# Editing a minibinder against a chemotaxis methylesterase

The target is the chemotaxis response regulator protein-glutamate methylesterase from Flavobacterium.

Target sequence: MSVYSVVLVDDEMINIEILKKIISTHCSKLEIVGFAKTLETAFSEIVAKKPDIVFMDITMREKQIFEVLDQFETIDFQIIFATAYPGYFFKASAYNPADFVVKPFSEIAVKDAVKKAIKRIKKIRKSKEE

Starting binder: SRRTLELMKAAMENGAAGIRKMTYDELPEVLKAHEEGNFEDYLKGFSQAEIDRILLLIAKRMVEIKDEEADQ

Predicted complex (target, then binder):
């Protein structure tokens, strides 16, 4: 059975804890392997853990989170962008996210986003087997 | 532009039905125009919750179309 690794990036610990609870309760195919509360630790945590999926808060330090994404030569993970403020979705869309979720997190929205990310990962892995 | 404002108005008035009329290329143009502040005068009559709902639906529609194309 495939298990998909997840890193959670948000500058507020309450949001990380809410996501942990939803994922641990409702997303049995996921394993949370780390989290980051700052831009600096977001980059290092993703590099160290090599996750399949990253939940990423768009509005950390006024969109400076995109600077973290720009440091990667290739983005090998699926992004689920999270935000209280959907007005930044144009810039975010350029990073080919699997989904967008709005805070406060609902269980249904998180589960649906995870499903879309897993579907993309399965498709990518299938095409690479040949 | 005047076209992106017409599209944003249709989305605000008709929700998902208005958004489904946008092409894949038009969806990001509407999001960009909003980010640049081009709809501020029109949107003053709406709550932030109403605006946020429409922006989310537009962004999700972009992902939906891209995933459908990848399935071809």

Every structure and effect described here comes from a prediction model, and none has been measured.

## Step 1: L55->V

What happens when L55->V shortens a hydrophobic side chain in the binder's fifth helix? Predicted affinity stays about level. Leucine rests against target P86 and valine does too, which suggests that this contact does not need the longer side chain. The starting design remains the running best.

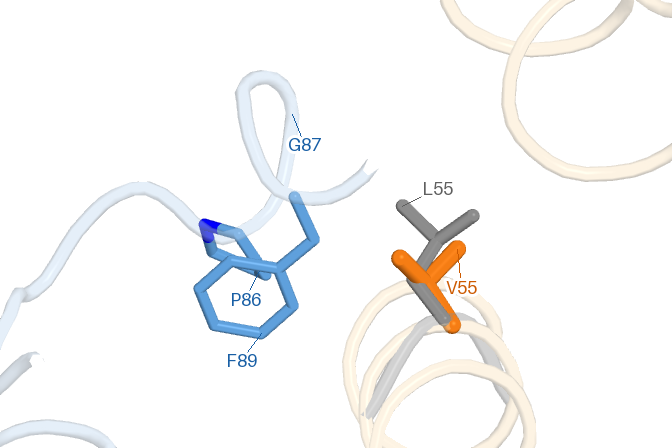
L55->V, with the old side chain in gray, the new one in orange, and target P86, G87 and F89 in blue. Throughout, dashed lines are the polar contacts of just the one model drawn; the text goes by what most predictions agree on, which may be fewer bonds.

## Step 2: K32->M + E35->G

How does the binder's third helix take the removal of two charges in K32->M + E35->G? The pair is computed to be unfavorable and is dropped. Methionine lies against target F90 as lysine did, while glycine gives up the glutamate's faint contact with target G87, F90 and K91. Glycine's flexibility may weaken the helix, but either edit could be responsible.

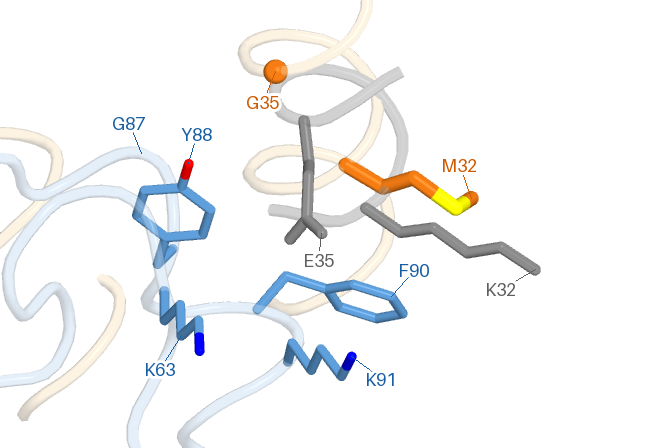
K32->M + E35->G beside target G87, Y88, F90 and K91.

## Step 3: D52->I

Does it matter if D52->I turns an acid in the fifth helix into a hydrophobic residue? The predicted effect is about neutral, so aspartate stays. Isoleucine keeps the contact with target P86 and also reaches target V102, while binder L55 now meets target F89. The added nonpolar contact brings no evident advantage.

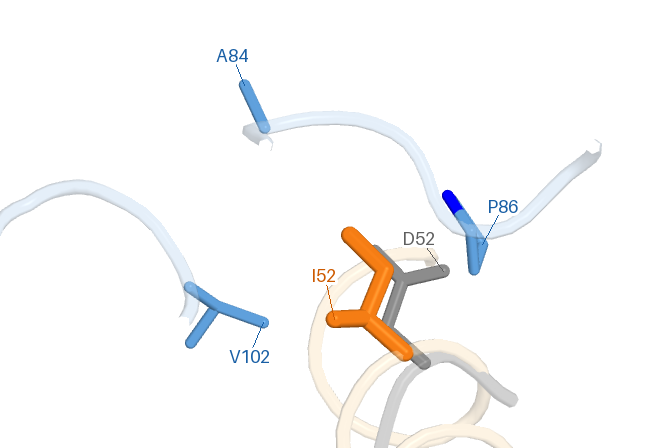
D52->I with target A84, P86 and V102.

## Step 4: L31->M + L56->Y

What comes of replacing a leucine in each of those helices with L31->M + L56->Y? The variant comes out behind in the prediction, and both leucines stay. Binder L31 touches target F89 and F90, whereas methionine holds only F90. Binder L56 sits against target F89, F100 and V102, and tyrosine loses F100. Both replacements seem to fit this aromatic surface less closely, though their costs cannot be separated.

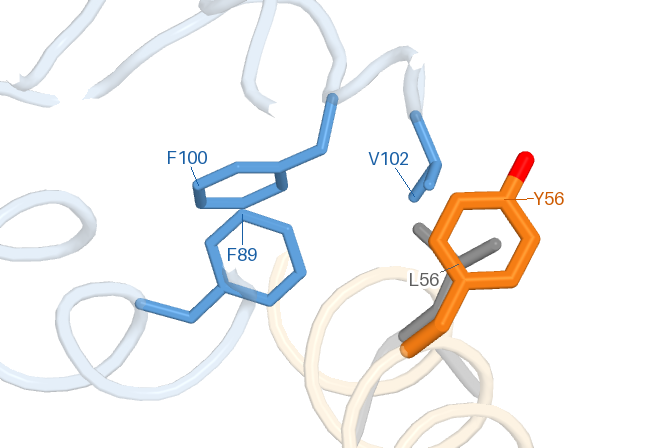
L56->Y among target F89, F100 and V102.

## Step 5: M62->L + D71->E

Do the conservative edits M62->L + D71->E, farther along the fifth helix, make a difference? Predicted affinity hardly moves, and neither is kept. Leucine only grazes target S93, where methionine made firmer contact. Glutamate retains the aspartate's salt bridge to target K119 but loses the one to K123. These contacts may contribute little in this design.

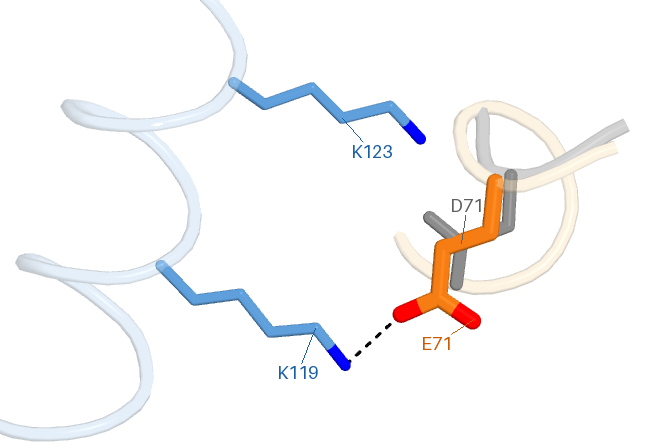
D71->E near target K119 and K123.

## Step 6: D52->F + L56->I

What if D52->F + L56->I adds an aromatic ring and reshapes the side chain one turn away? The design comes out about even in the prediction, leaving the running best unchanged.

Where aspartate met only target P86, phenylalanine spreads over T83 through P86, F89 and V102. Isoleucine keeps the leucine's partners and adds target V101. Binder E35 also gains contact with target Y88 and hydrogen bonds to the F89 and F90 backbone, while binder L55 leaves target P86. A broader interface need not mean higher predicted affinity.

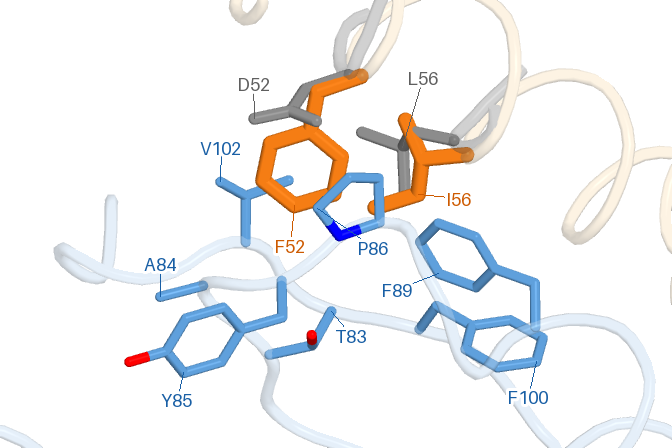
D52->F + L56->I with target T83 through P86, F89, F100 and V102.

## Step 7: V63->R

How does the fifth helix respond to a long, charged side chain, as in V63->R? Predicted affinity falls sharply, and the edit is discarded. Binder V63 lies against target F100, and with arginine the model cannot place the binder reliably. Arginine probably crowds a site suited to a small hydrophobic group and brings positive charge near target K116 and R120.

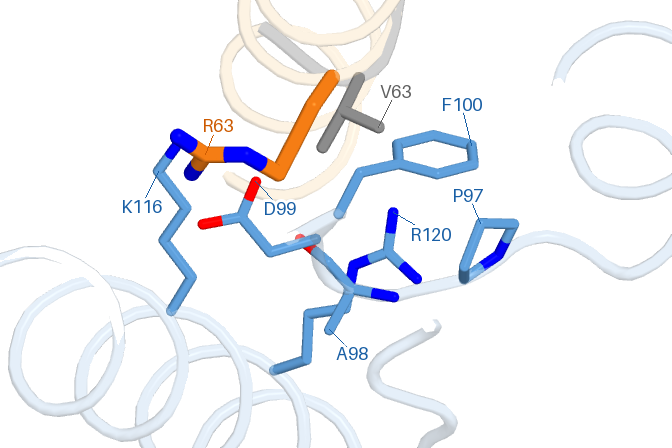
V63->R laid onto the earlier design's pose, with target D99, F100, K116 and R120.

## Step 8: L55->W + K60->G

What follows when L55->W + K60->G enlarges one side chain and removes another? The predicted effect is strongly negative, so neither carries forward. In the running best, L55 touches target P86, while K60 forms a salt bridge with target D99 and a hydrogen bond to the F100 backbone. The variant has no dependable placement. Glycine cannot make those side-chain bonds and tryptophan may be too bulky, so both are plausible causes.

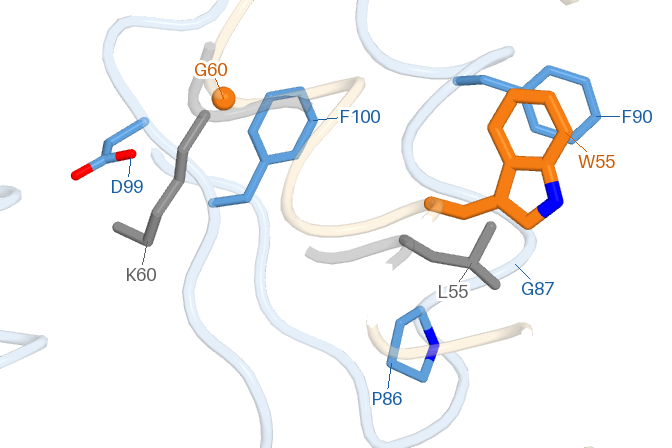
L55->W + K60->G with target P86, F90, D99 and F100.

## Step 9: K60->R

Does the kind of positive side chain matter in K60->R? The exchange is computed to be roughly neutral, and lysine stays. Arginine reproduces the bonds to target D99 and the F100 backbone, and it sits similarly close to the like charge of target K116. Binder V63 loses its contact with target F100, but the preserved polar bonds may explain why so little changes overall.

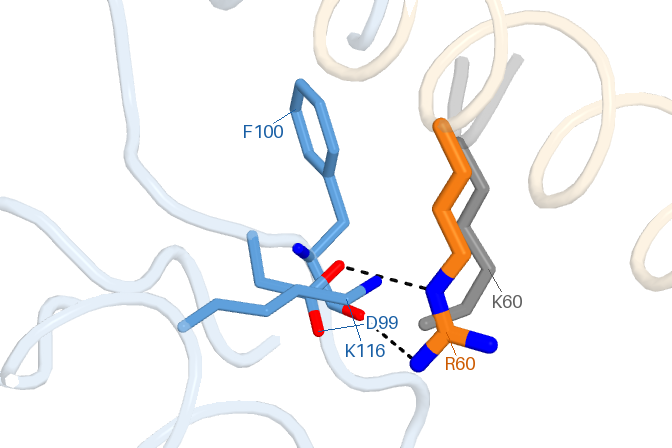
K60->R beside target D99, F100 and K116.

## Step 10: E35->M

What does E35->M do by trading an acid for a flexible, nonpolar side chain in the third helix? Predicted affinity rises, and this design becomes the running best. Glutamate only brushed target G87, F90 and K91, whereas methionine settles against F90 and K91. An aromatic ring and the hydrocarbon stretch of a lysine probably suit methionine better than they suit a carboxylate, which prefers water.

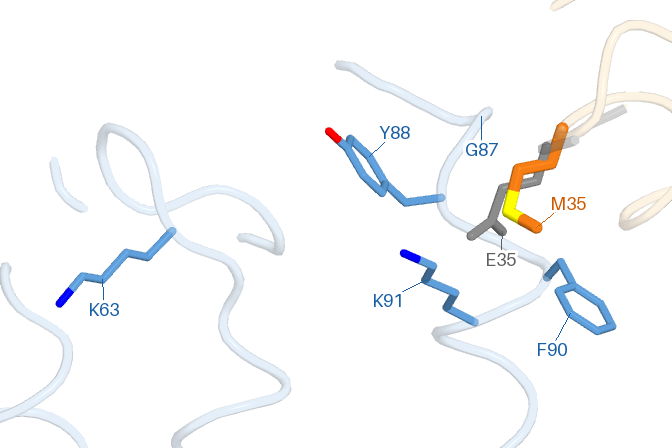
E35->M with target G87, Y88, F90 and K91.

## Step 11: P28->L + M62->F

With M35 in place, how does the binder fare with the larger hydrophobic residues of P28->L + M62->F? It comes out far behind in the prediction, and the pair is set aside. Binder P28, in the third helix, touched target F90, and binder M62 touched target S93. The variant's position on the target is too uncertain to read new contacts from, and this step alone cannot assign the loss to either edit.

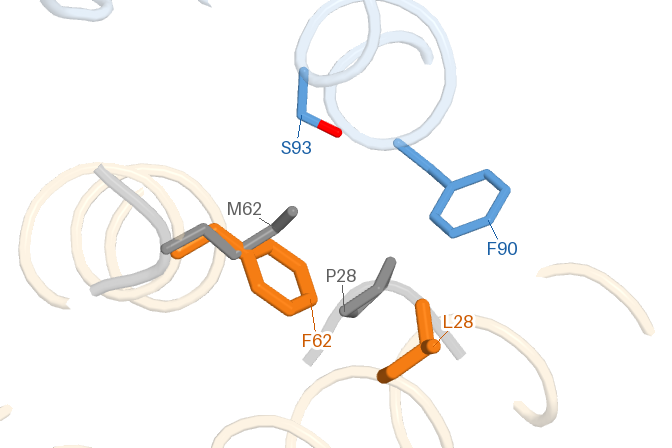
P28->L + M62->F with target F90 and S93.

## Step 12: K66->N + A70->W

What is the effect of K66->N + A70->W near the binder's C-terminus? The combination is computed to be unfavorable and is not kept. Lysine lay against target N96 and hydrogen-bonded to it, while the shorter asparagine only skims N96 and R120. Tryptophan meets target I124, but the backbone hydrogen bond between binder A70 and target K123 is gone. The new nonpolar contact may not repay the lost polar ones.

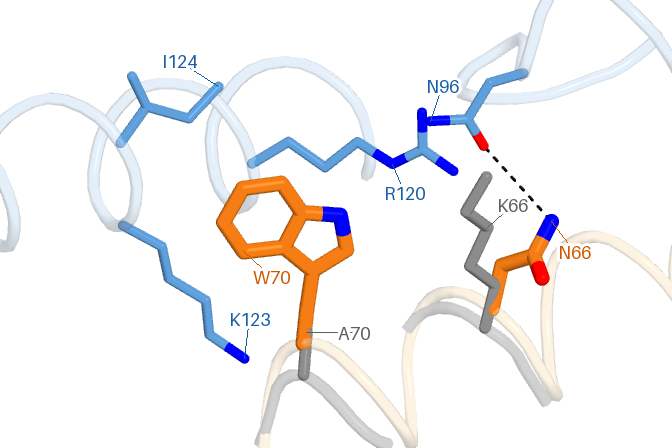
K66->N + A70->W near target N96, R120, K123 and I124.

## Step 13: L56->P

What happens when L56->P puts proline within the fifth helix? Predicted affinity falls steeply, so leucine stays. Its side chain spans target F89, F100 and V102, and the proline variant finds no trustworthy arrangement on the target. Proline lacks both leucine's reach and the backbone NH that a helix uses for hydrogen bonding, so it likely disturbs the contact and the helix together.

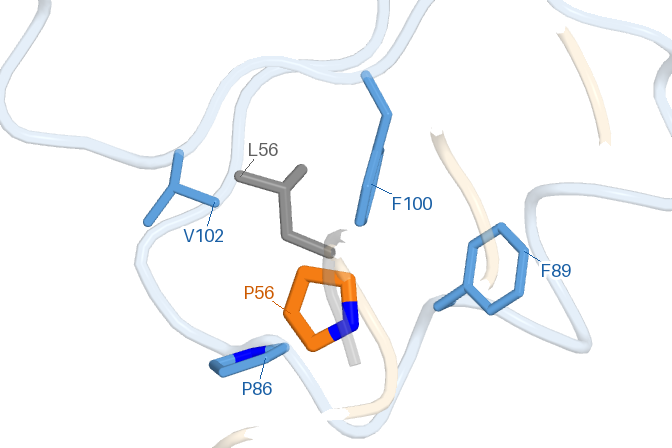
L56->P with target P86, F89, F100 and V102.

## Step 14: M35->Y

How does an aromatic ring compare with methionine in M35->Y? The two come out about level in the prediction, and the running best keeps M35. Tyrosine holds target F90 and K91 and extends to Y88, but binder P28 loses touch with target F90. The gain and the loss may offset each other.

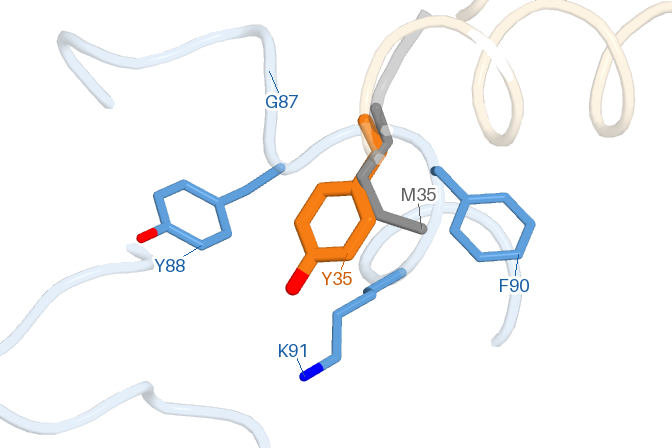
M35->Y beside target G87, Y88, F90 and K91.

## Step 15: P28->L + M35->Y

What if that tyrosine arrives with a second third-helix edit, as P28->L + M35->Y? The predicted effect is strongly positive, and both edits enter the running best. Tyrosine again adds target Y88 to the methionine's F90 and K91, and leucine holds the F90 contact that proline lost in step 14. Meanwhile binder M62 loosens from target S93, binder K66 loses its hydrogen bond to target N96, and binder D71 loses its salt bridge to target K119.

Only P28->L separates this variant from that of step 14, so leucine helps when tyrosine is present, perhaps through longer reach or a more regular helix. Whether it would help alone is untested.

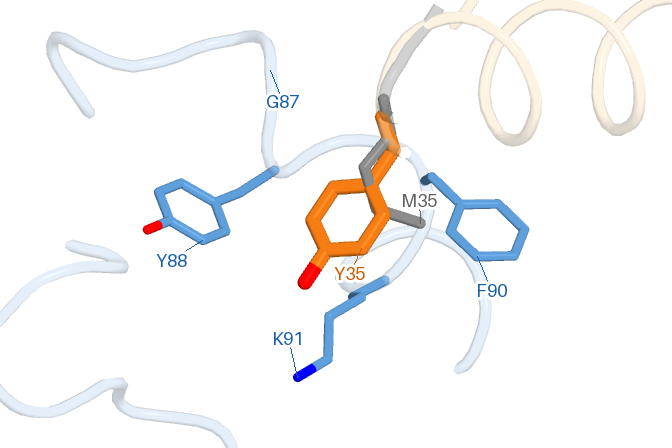
M35->Y, one edit of the pair, with target G87, Y88, F90 and K91.

## Step 16: M62->F

What does M62->F do as a single edit? It is computed to be highly unfavorable, and methionine stays. Phenylalanine presses against target S93, which methionine now only grazes, while binder L31 loses contact with target F89. The rigid ring may shift the binder off its hydrophobic seat. This also makes M62->F the likelier cause of the loss in step 11.

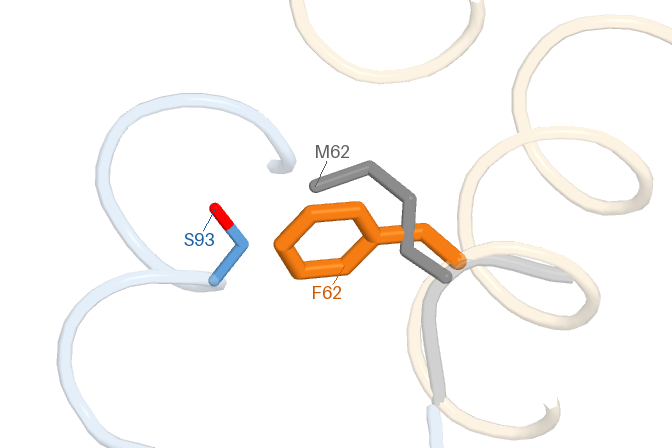
M62->F next to target S93.

## Step 17: K66->N

How does K66->N behave without an edit at binder position 70? Predicted affinity is essentially unchanged, and the edit is not adopted. Lysine has no lasting target contact in this running best, and asparagine only brushes target N96. That does not settle step 12, where lysine still had a hydrogen bond to lose.

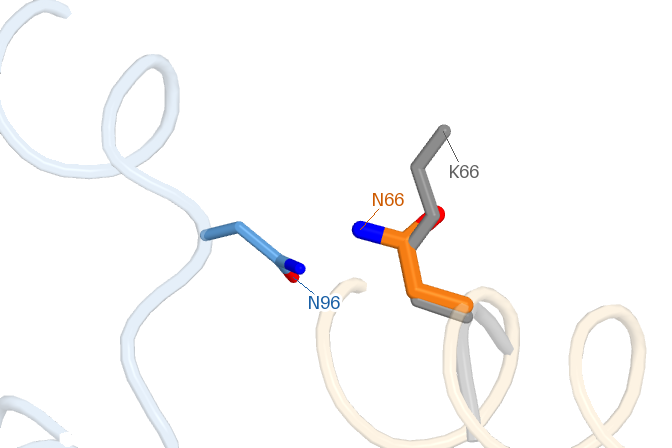
K66->N near target N96.

## Step 18: Y35->R

What results when Y35->R exchanges the ring for a positive charge? The design comes out far behind in the prediction, so tyrosine is retained. Its contact with target Y88, F90 and K91 gives way to a glancing touch on G87 and F90. Like the original glutamate, arginine seems poorly suited to lying against this patch, and repulsion from target K91 may add to the cost.

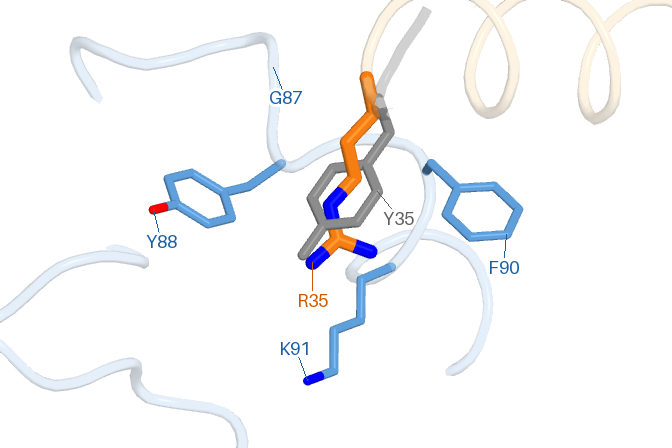
Y35->R with target G87, Y88, F90 and K91.

## What the predictions favor

The best design overall comes from step 15. It differs from the start by P28->L + E35->Y and comes out far ahead of it in the prediction, with a confidently modelled interface.

Final binder: SRRTLELMKAAMENGAAGIRKMTYDELLEVLKAHYEGNFEDYLKGFSQAEIDRILLLIAKRMVEIKDEEADQ

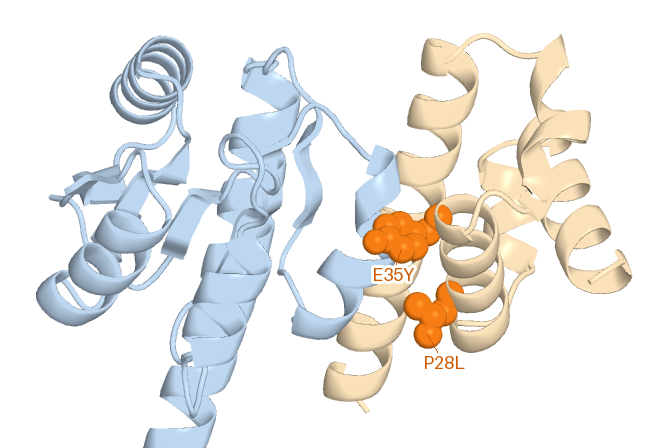
The final complex, with the target in pale blue, the binder in pale orange and the side chains from P28->L + E35->Y as orange spheres.

The predictions favor covering the target's F89, F90 and F100 with two helices. In the binder's third helix, L28, L31, K32 and Y35 gather around target F90. Binder position 35 does best with a large, uncharged side chain, and the strongest predicted combination is tyrosine there with leucine at 28.

In the fifth helix, the predictions favor modest aliphatic side chains at 56, 59 and 63, which together cover target F89, F100 and V102. Lysine or arginine at binder position 60 pairs with target D99, while binder D67 and D71 form salt bridges with target R120 and K123. Binder positions 52 and 55, near target P86, accept some hydrophobic substitutions without predicted gain.

The edits to avoid are proline at binder position 56, arginine at 35 or 63, and phenylalanine at 62. Glycine at 35 or 60 and large rings at 55, 56 or 70 also deserve caution, although each is seen only as part of an unfavorable pair.